# Exploring side-chain swaps in a minibinder against a PhoU domain-containing protein

The target was a PhoU domain-containing protein from Tsukamurella, possibly a single domain of it, and the binder was an 89-residue minibinder.

Target sequence: MTSDPADLHDGVVQILDGVTDVRRHLAALRHQYLALTDDHLDVDDLGPAVSVPEALAAVHQGLISVDETLRTVTEATYDAMRLTSRLKGRDLEDQRANADFELTGDTPEARRISARILVKLARQEGEEPEPWVLAVAEGRLNA

Starting binder: PSLNVRIIRLILLAAAGEAEAFSPDEMAQARVILADYYGSPEEGDRVLADARERFRGYLESGMEREEALERVERRAERQYEEAARRRRR

Computed backbone of the complex, before any changes:
Amino acid sequence: MTSDPADLHDGVVQILDGVTDVRRHLAALRHQYLALTDDHLDVDDLGPAVSVPEALAAVHQGLISVDETLRTVTEATYDAMRLTSRLKGRDLEDQRANADFELTGDTPEARRISARILVKLARQEGEEPEPWVLAVAEGRLNA
Amino acid sequence: PSLNVRIIRLILLAAAGEAEAFSPDEMAQARVILADYYGSPEEGDRVLADARERFRGYLESGMEREEALERVERRAERQYEEAARRRRR
Repeated sequence: MTSDPADLHDGVVQILDGVTDVRRHLAALRHQYLALTDDHLDVDDLGPAVSVPEALAAVHQGLISVDETLRTVTEATYDAMRLTSRLKGRDLEDQRANADFELTGDTPEARRISARILVKLARQEGEEPEPWVLAVAEGRLNA
Repeated sequence: PSLNVRIIRLILLAAAGEAEAFSPDEMAQARVILADYYGSPEEGDRVLADARERFRGYLESGMEREEALERVERRAERQYEEAARRRRR
């Protein structure tokens, strides 16, 4: 799927929003663990022996570490977003108007087939077809 | 070579199985493109037929394929120049 740069930017924003939601949930859990008192808890015997205070401290440190990792993810996402917000597609009609050739054909269908031949040629030669030619061939731009 | 002469090369490669085949509507439109370039349907068809025959003959004589294609393209370019001169007279 080839997406418009604005749609791709929105996808990166959605990543940021998701991380923000996870951090909010994590903050609530950290608060809830801090509210536990050790005189109402026990630790099962399915692993290494540990006291309740030791277990709660380790959980607290672990959740802090998770949040620190998520913070670095947030920062990296912001860094990427500074440039994803600036990408835009070129206007295909302007590209066509400035091209040094026109598509052969008296009808839109003939011109679409001509565009398909040019796409085939470019790909056989190992080149990318002109974006406006590809758009005509695929029906995304009026022939 | 010009875009239109490169289309002749593409047609030859497709017939030899070295490029994606032309559908019937693509082949018909390629002939229209060549007719426009060479000045008439008769001239376009003649140039394409000549290219096919020479390409086959070169390969049958043992000529390397890329050399055969280059020779066909060079002749197609000369045929365009001749056609263009006739139209200017």

The site centred on a helical stretch of the target from A110 to E125, with T104 in a nearby loop. It offered hydrophobic side chains (I113, I117, L118, L121) alongside charged ones (R116, K120, E125). All structures and outcomes described here are model predictions, and none was measured in an experiment.

The binder's first helix laid L3, I7 and L10 against the hydrophobic surface, while its R6 paired with target E125. The following loop met target K120 and Q124. On the binder's second helix, E26 formed salt bridges with target R116 and K120, and Q29 hydrogen-bonded to target S114 and the backbone of T104. Every swap below was made in the binder, on the best design so far.

## 1. E18F

The loop swap E18F scored far below the starting design. Binder E18 had made a backbone hydrogen bond to target Q124, which phenylalanine only grazed. Binder L3 and R6 also left target L121, and R6 lost its salt bridge to E125. The bulky ring may have shifted the loop and the neighbouring helix with it.

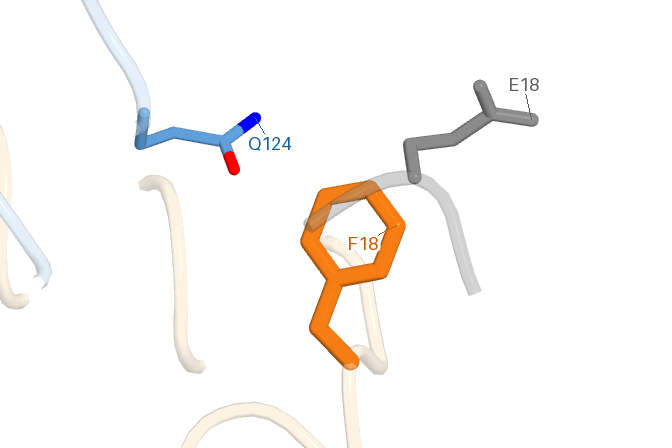
E18F beside target Q124, with the old binder laid onto the new pose, the old side chain in gray, the new one in orange and the target in blue. Each close-up shows one of several predicted models, with close polar atoms joined by dashes; the discussion ignores those that don't recur across predictions.

## 2. L10R, A21Q and A30M

Together, L10R, A21Q and A30M were predicted to destabilize the complex severely. Binder L10 had rested against target K120, L121 and Q124, A21 had made a backbone hydrogen bond to K120, and A30 had brushed I117. The variant could not be placed reliably. Burying a charge at position 10 is one possible cause, but that swap was not tested alone.

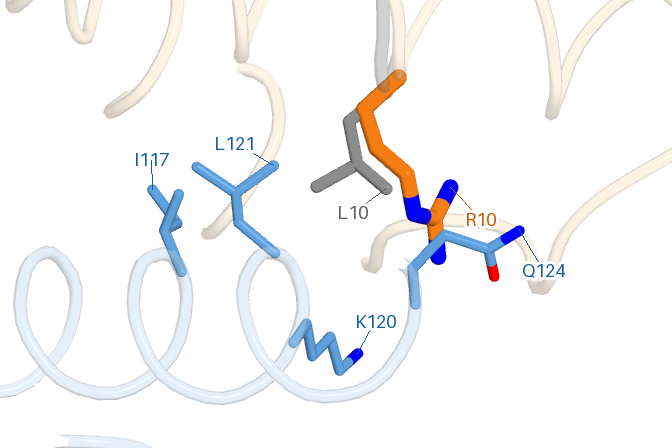
L10R among target I117, K120, L121 and Q124.

## 3. D25F, E26D and Q29N

With D25F, E26D and Q29N in the second helix, predicted affinity was much lower. Binder D25 had only skimmed target I113, whereas E26 and Q29 had supplied salt bridges and hydrogen bonds. Aspartate and asparagine keep those functional groups on shorter side chains, so reach may have mattered, although no dependable pose emerged to show it.

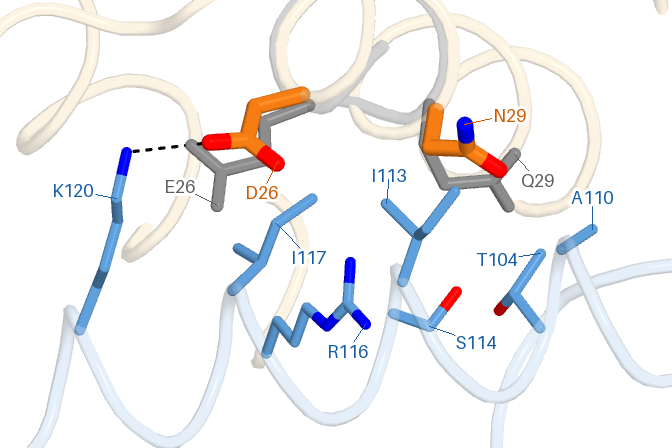
Q29N and E26D with target residues including T104, S114, R116 and K120.

## 4. D36Q

The second-helix swap D36Q outperformed the starting design in silico and became the best design so far. Aspartate had scarcely reached target T104, while glutamine hydrogen-bonded to it. The longer, neutral side chain probably spanned the gap to the target loop more easily.

Elsewhere, binder E26 gained packing against target K120. The predicted improvement came even though binder L3 left target L121, F22 left I117, and E18 lost its backbone bond to Q124.

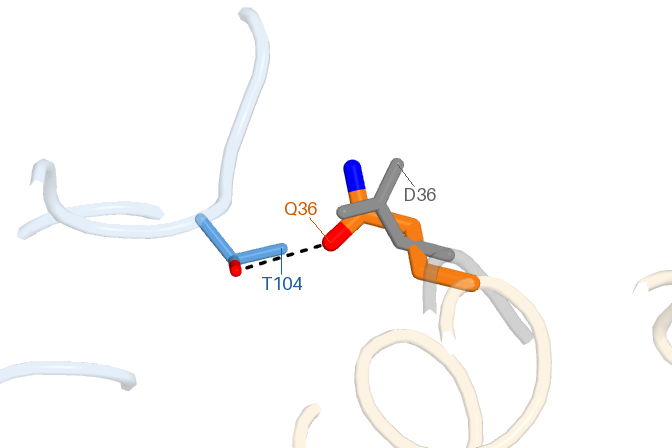
D36Q beside target T104.

## 5. L3I, R6L and E26Q

Adding L3I, R6L and E26Q to the D36Q design was predicted to be highly damaging. Binder L3 had contacted target L118, R6 had paired with E125, and E26 with R116 and K120. The binder adopted a different pose in which none of the new residues held a lasting contact. Removing charge pairs from both helices may have cost it its orientation.

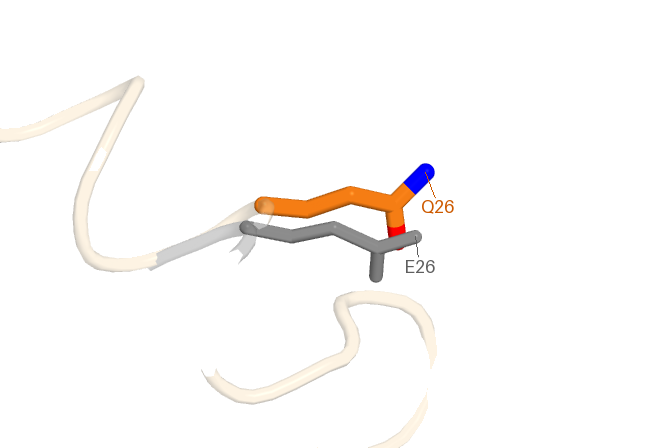
E26Q, with the old binder laid onto the new pose.

## 6. L10N, E18I and A21V

The variant carrying L10N, E18I and A21V underperformed the D36Q design in silico by a wide margin. Its placement was too uncertain for new contacts to be read. Polar asparagine would seem a poor substitute for leucine against target L121, and the branched loop residues may have disturbed binder A21's backbone bond to target K120.

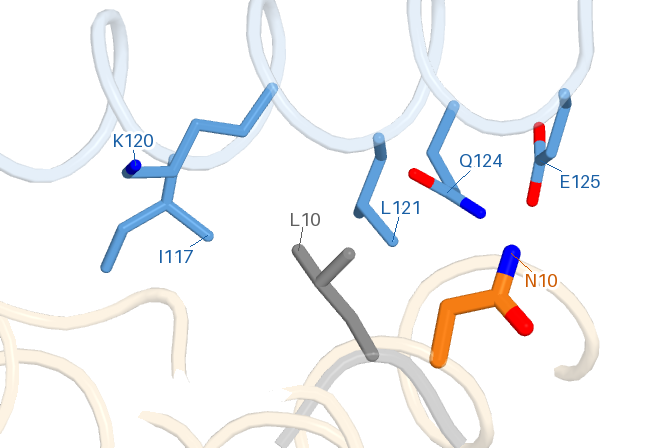
L10N near target K120, L121 and Q124, with the variant laid onto the earlier design's pose.

## 7. E18F

On the D36Q background, E18F gave a far lower predicted affinity than the best design so far. Binder E18 had only a marginal contact with target Q124 here, and phenylalanine made no lasting one. Binder L3 moved from target L118 to F101 and E26 gained I117, while R6 lost its bridge to E125 and I7 left I117. As in variant 1, the harm seemed to spread from the loop to the first helix.

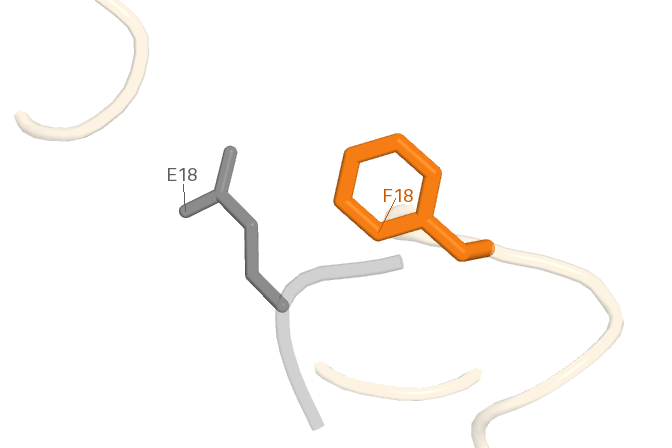
E18F, with the old binder superimposed on the new pose.

## 8. I7L, L10F and E26Q

Combining I7L, L10F and E26Q was predicted to destabilize the complex greatly. No trustworthy pose was found. The first-helix swaps stayed hydrophobic but changed the shapes facing target I117 and L121. E26Q removed the charge that had paired with target R116 and K120, making it a plausible, unproven contributor.

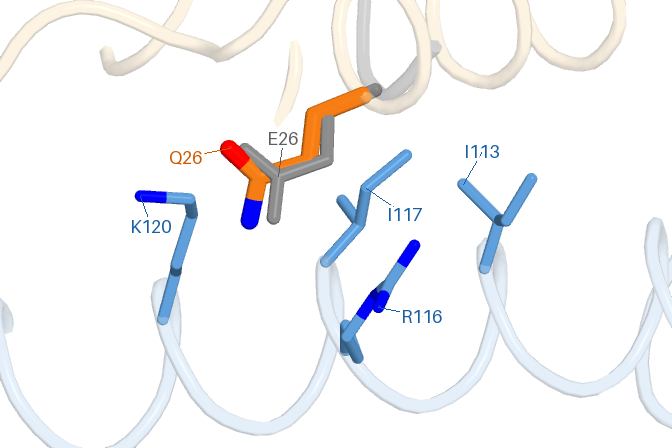
E26Q near target I113, R116, I117 and K120, with the variant laid onto the earlier design's pose.

## 9. L10Y, L13A and E26Y

A variant with L10Y, L13A and E26Y scored far below the D36Q design. Binder Y10 kept leucine's packing partners, and Y26 lay against target I113, R116, I117 and K120, but without glutamate's salt bridges. In the first helix, A13 gave up leucine's contact with target Q124.

Binder E18 regained its backbone bond to target Q124, while I7 lost I117, A21 lost its bond to K120, and D25 lost I113. Aromatic packing apparently did not make up for charge pairing, though the swaps cannot be judged separately.

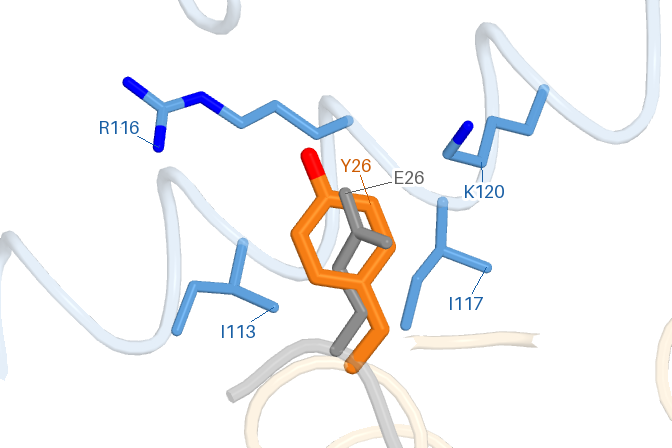
E26Y among target I113, R116, I117 and K120.

## 10. L10F, Q29K and A30E

Predicted affinity was much lower after L10F, Q29K and A30E. Binder Q29 had nestled among target A110, I113, S114 and I117, with A30 at the edge of I117. Charged side chains may fit this largely nonpolar patch poorly, but the variant's position was too uncertain to confirm that.

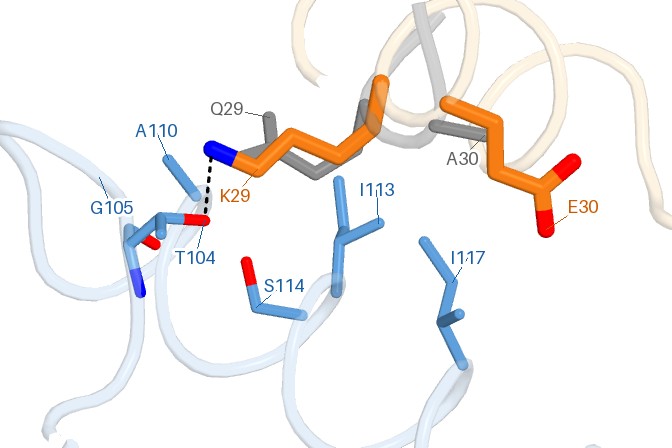
Q29K and A30E with target residues including T104, I113, S114 and I117.

## 11. E26G

On its own, E26G was predicted to be severely damaging. Glutamate had packed against target I113 and K120 and formed salt bridges with R116 and K120. Glycine kept none of this, and the binder settled in another pose. The single swap showed that the predictions depended on E26, perhaps for helix stability as well as for its contacts.

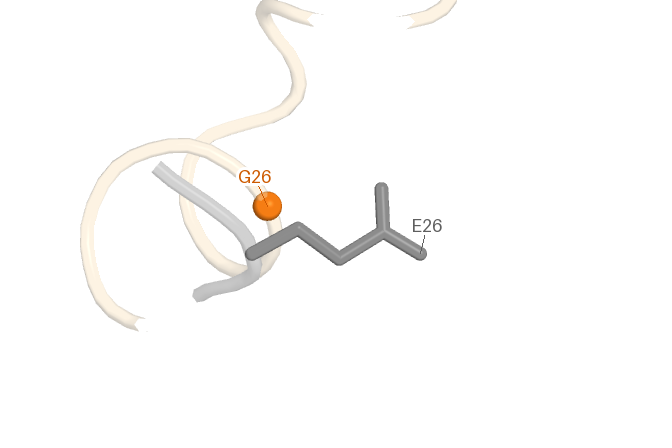
E26G, with the old binder laid onto the new pose.

## 12. A30G, R65L and R89Q

The swaps A30G, R65L and R89Q were predicted to be advantageous, and they joined D36Q in the best design so far. In the second helix, G30 only brushed target I117, as alanine had. Position 65 in the fourth helix and position 89 at the chain's end had no persistent target contact before or after.

The interface changed elsewhere. Binder F22 regained target I117, S23 hydrogen-bonded to R116, and E26 gained packing against R116 while losing it against K120. A subtle repositioning is possible, but the swapped residues' own contacts did not explain the result.

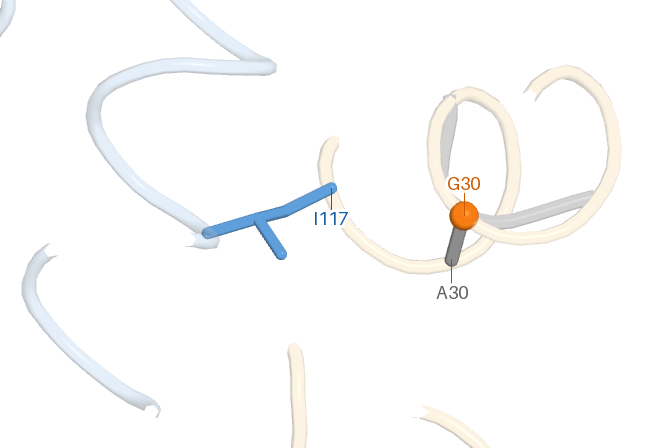
A30G beside target I117.

## 13. F22Y

In the loop, F22Y scored below variant 12. Tyrosine lay against target I117 and K120 as phenylalanine had, but binder E20 lost its salt bridge to K120. Accommodating the added hydroxyl may have nudged the loop.

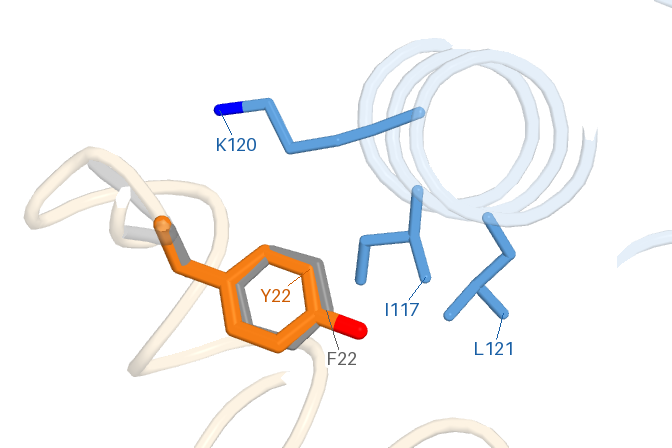
F22Y with target I117, K120 and L121.

## 14. R6M, L10F and Q29M

The combination of R6M, L10F and Q29M underperformed variant 12 in silico. Each new side chain kept its predecessor's packing partners, but M6 could not form the salt bridge to target E125, and M29 lacked the hydrogen bonds to T104 and S114.

Binder R9 took over the pairing with target E125 and E26 gained packing against K120, while I7 lost I117, E20 its bridge to K120, and S23 its bond to R116. Hydrophobic contact seemed an incomplete replacement for polar bonds. F10 fitted in this pose, suggesting that it did not by itself explain variants 8 and 10.

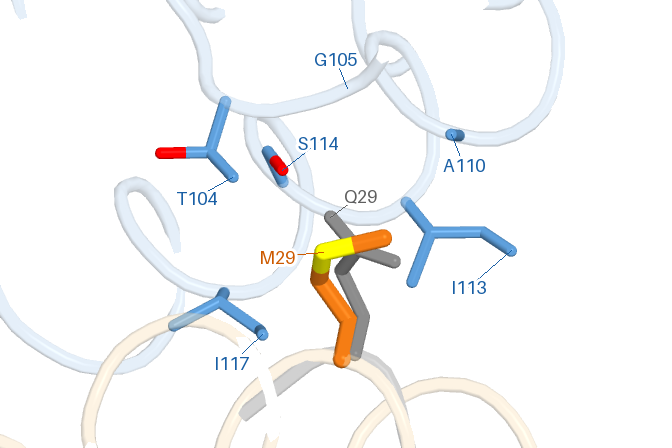
Q29M with target residues including T104, A110, I113, S114 and I117.

## 15. A21V, D25N and V32L

Relative to variant 12, A21V, D25N and V32L were predicted to destabilize the complex. Binder V21 lost the backbone bond to target K120. N25 still lay against target I113 but lacked the salt bridge that D25 by now made with R116, and L32 lost valine's faint contact with T104.

Binder S23's bond and E26's packing to target R116 also went, as did L3's contact with L118, although E26 gained packing against K120. A looser hold around R116 may account for part of the decline.

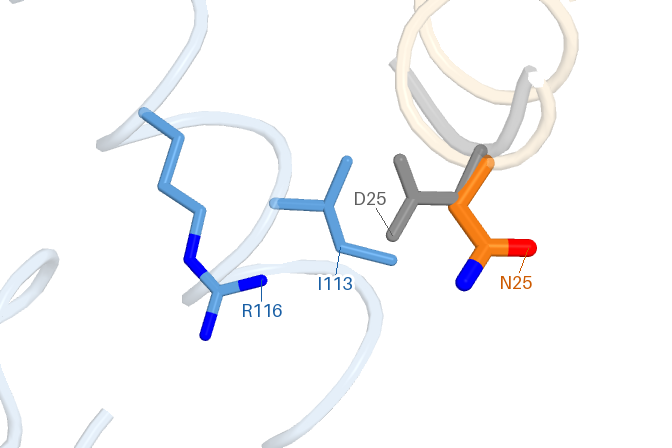
D25N beside target I113 and R116.

## 16. Q29E, V32T and I33Y

With Q29E, V32T and I33Y in the second helix, the design scored far below variant 12. Binder Q29 had hydrogen-bonded to the backbone of target T104, with I33 resting against that residue and V32 grazing it. The variant gave no reliable pose. Glutamate cannot donate hydrogen bonds as glutamine does, and tyrosine might crowd the target loop, so either could have contributed.

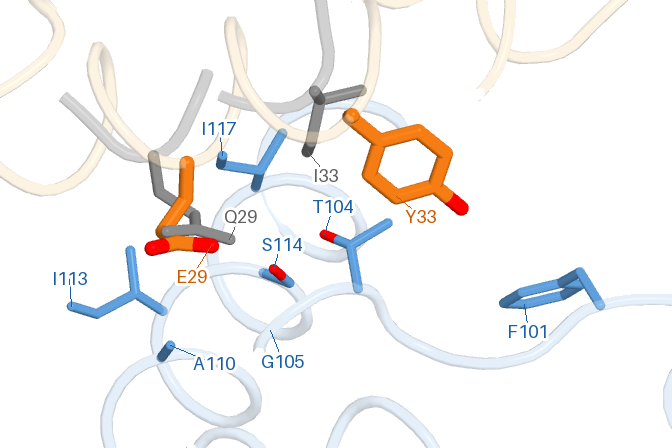
Q29E and I33Y with target residues including F101, T104, G105 and S114.

## 17. E26D

The single swap E26D left predicted affinity far lower than that of variant 12. Binder E26 had stretched across target I113, R116 and I117 while pairing with R116 and K120. With aspartate, the binder could not be placed with any certainty. Because the charge was unchanged, the likely causes were shorter reach or aspartate's weaker preference for helices.

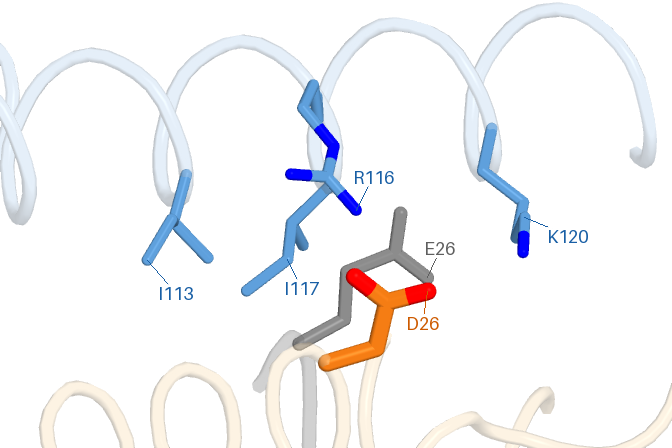
E26D near target I113, R116, I117 and K120, with the variant laid onto the earlier design's pose.

## The final design and what the target wants

Variant 12 was the best design overall. It carried A30G, D36Q, R65L and R89Q, scored far above the starting design, and had a confidently predicted interface.

Final binder: PSLNVRIIRLILLAAAGEAEAFSPDEMAQGRVILAQYYGSPEEGDRVLADARERFRGYLESGMELEEALERVERRAERQYEEAARRRRQ

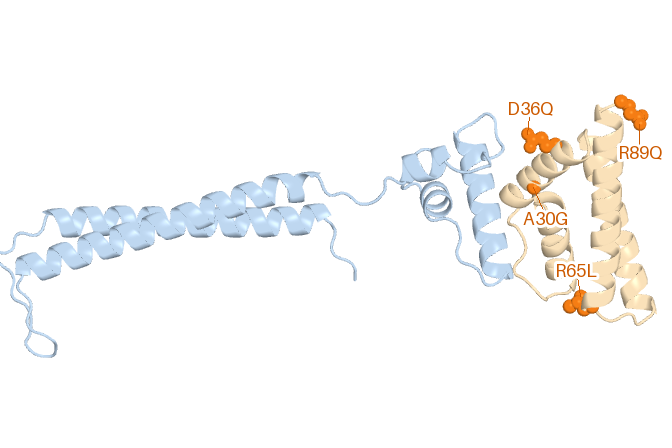
The whole final complex, with the target in pale blue, the binder in pale orange and the side chains that differ from the start as orange spheres.

The predictions favored acidic side chains facing target R116 and K120. The clearest case was glutamate at binder position 26, since every variant that replaced it fared far worse, even with aspartate. Binder E20, S23, D25 and the backbone at A21 completed that network. Toward target T104, the predictions favored glutamine over aspartate at position 36. They also appeared to favor glutamine at 29, which combined packing with hydrogen bonds, although it was never swapped alone.

Across target I117, L118, L121 and Q124, the favored design kept hydrophobic L3, I7, L10, L13 and F22, with R6 paired to target E125. Support for the first-helix residues came only from their contacts and from combined swaps. The predictions argued against phenylalanine at binder position 18, tyrosine at 22, and any shortening of E26. More tentatively, they argued against neutralizing the acidic positions, placing a charge at 10 or 29, or trading polar bonds for packing alone.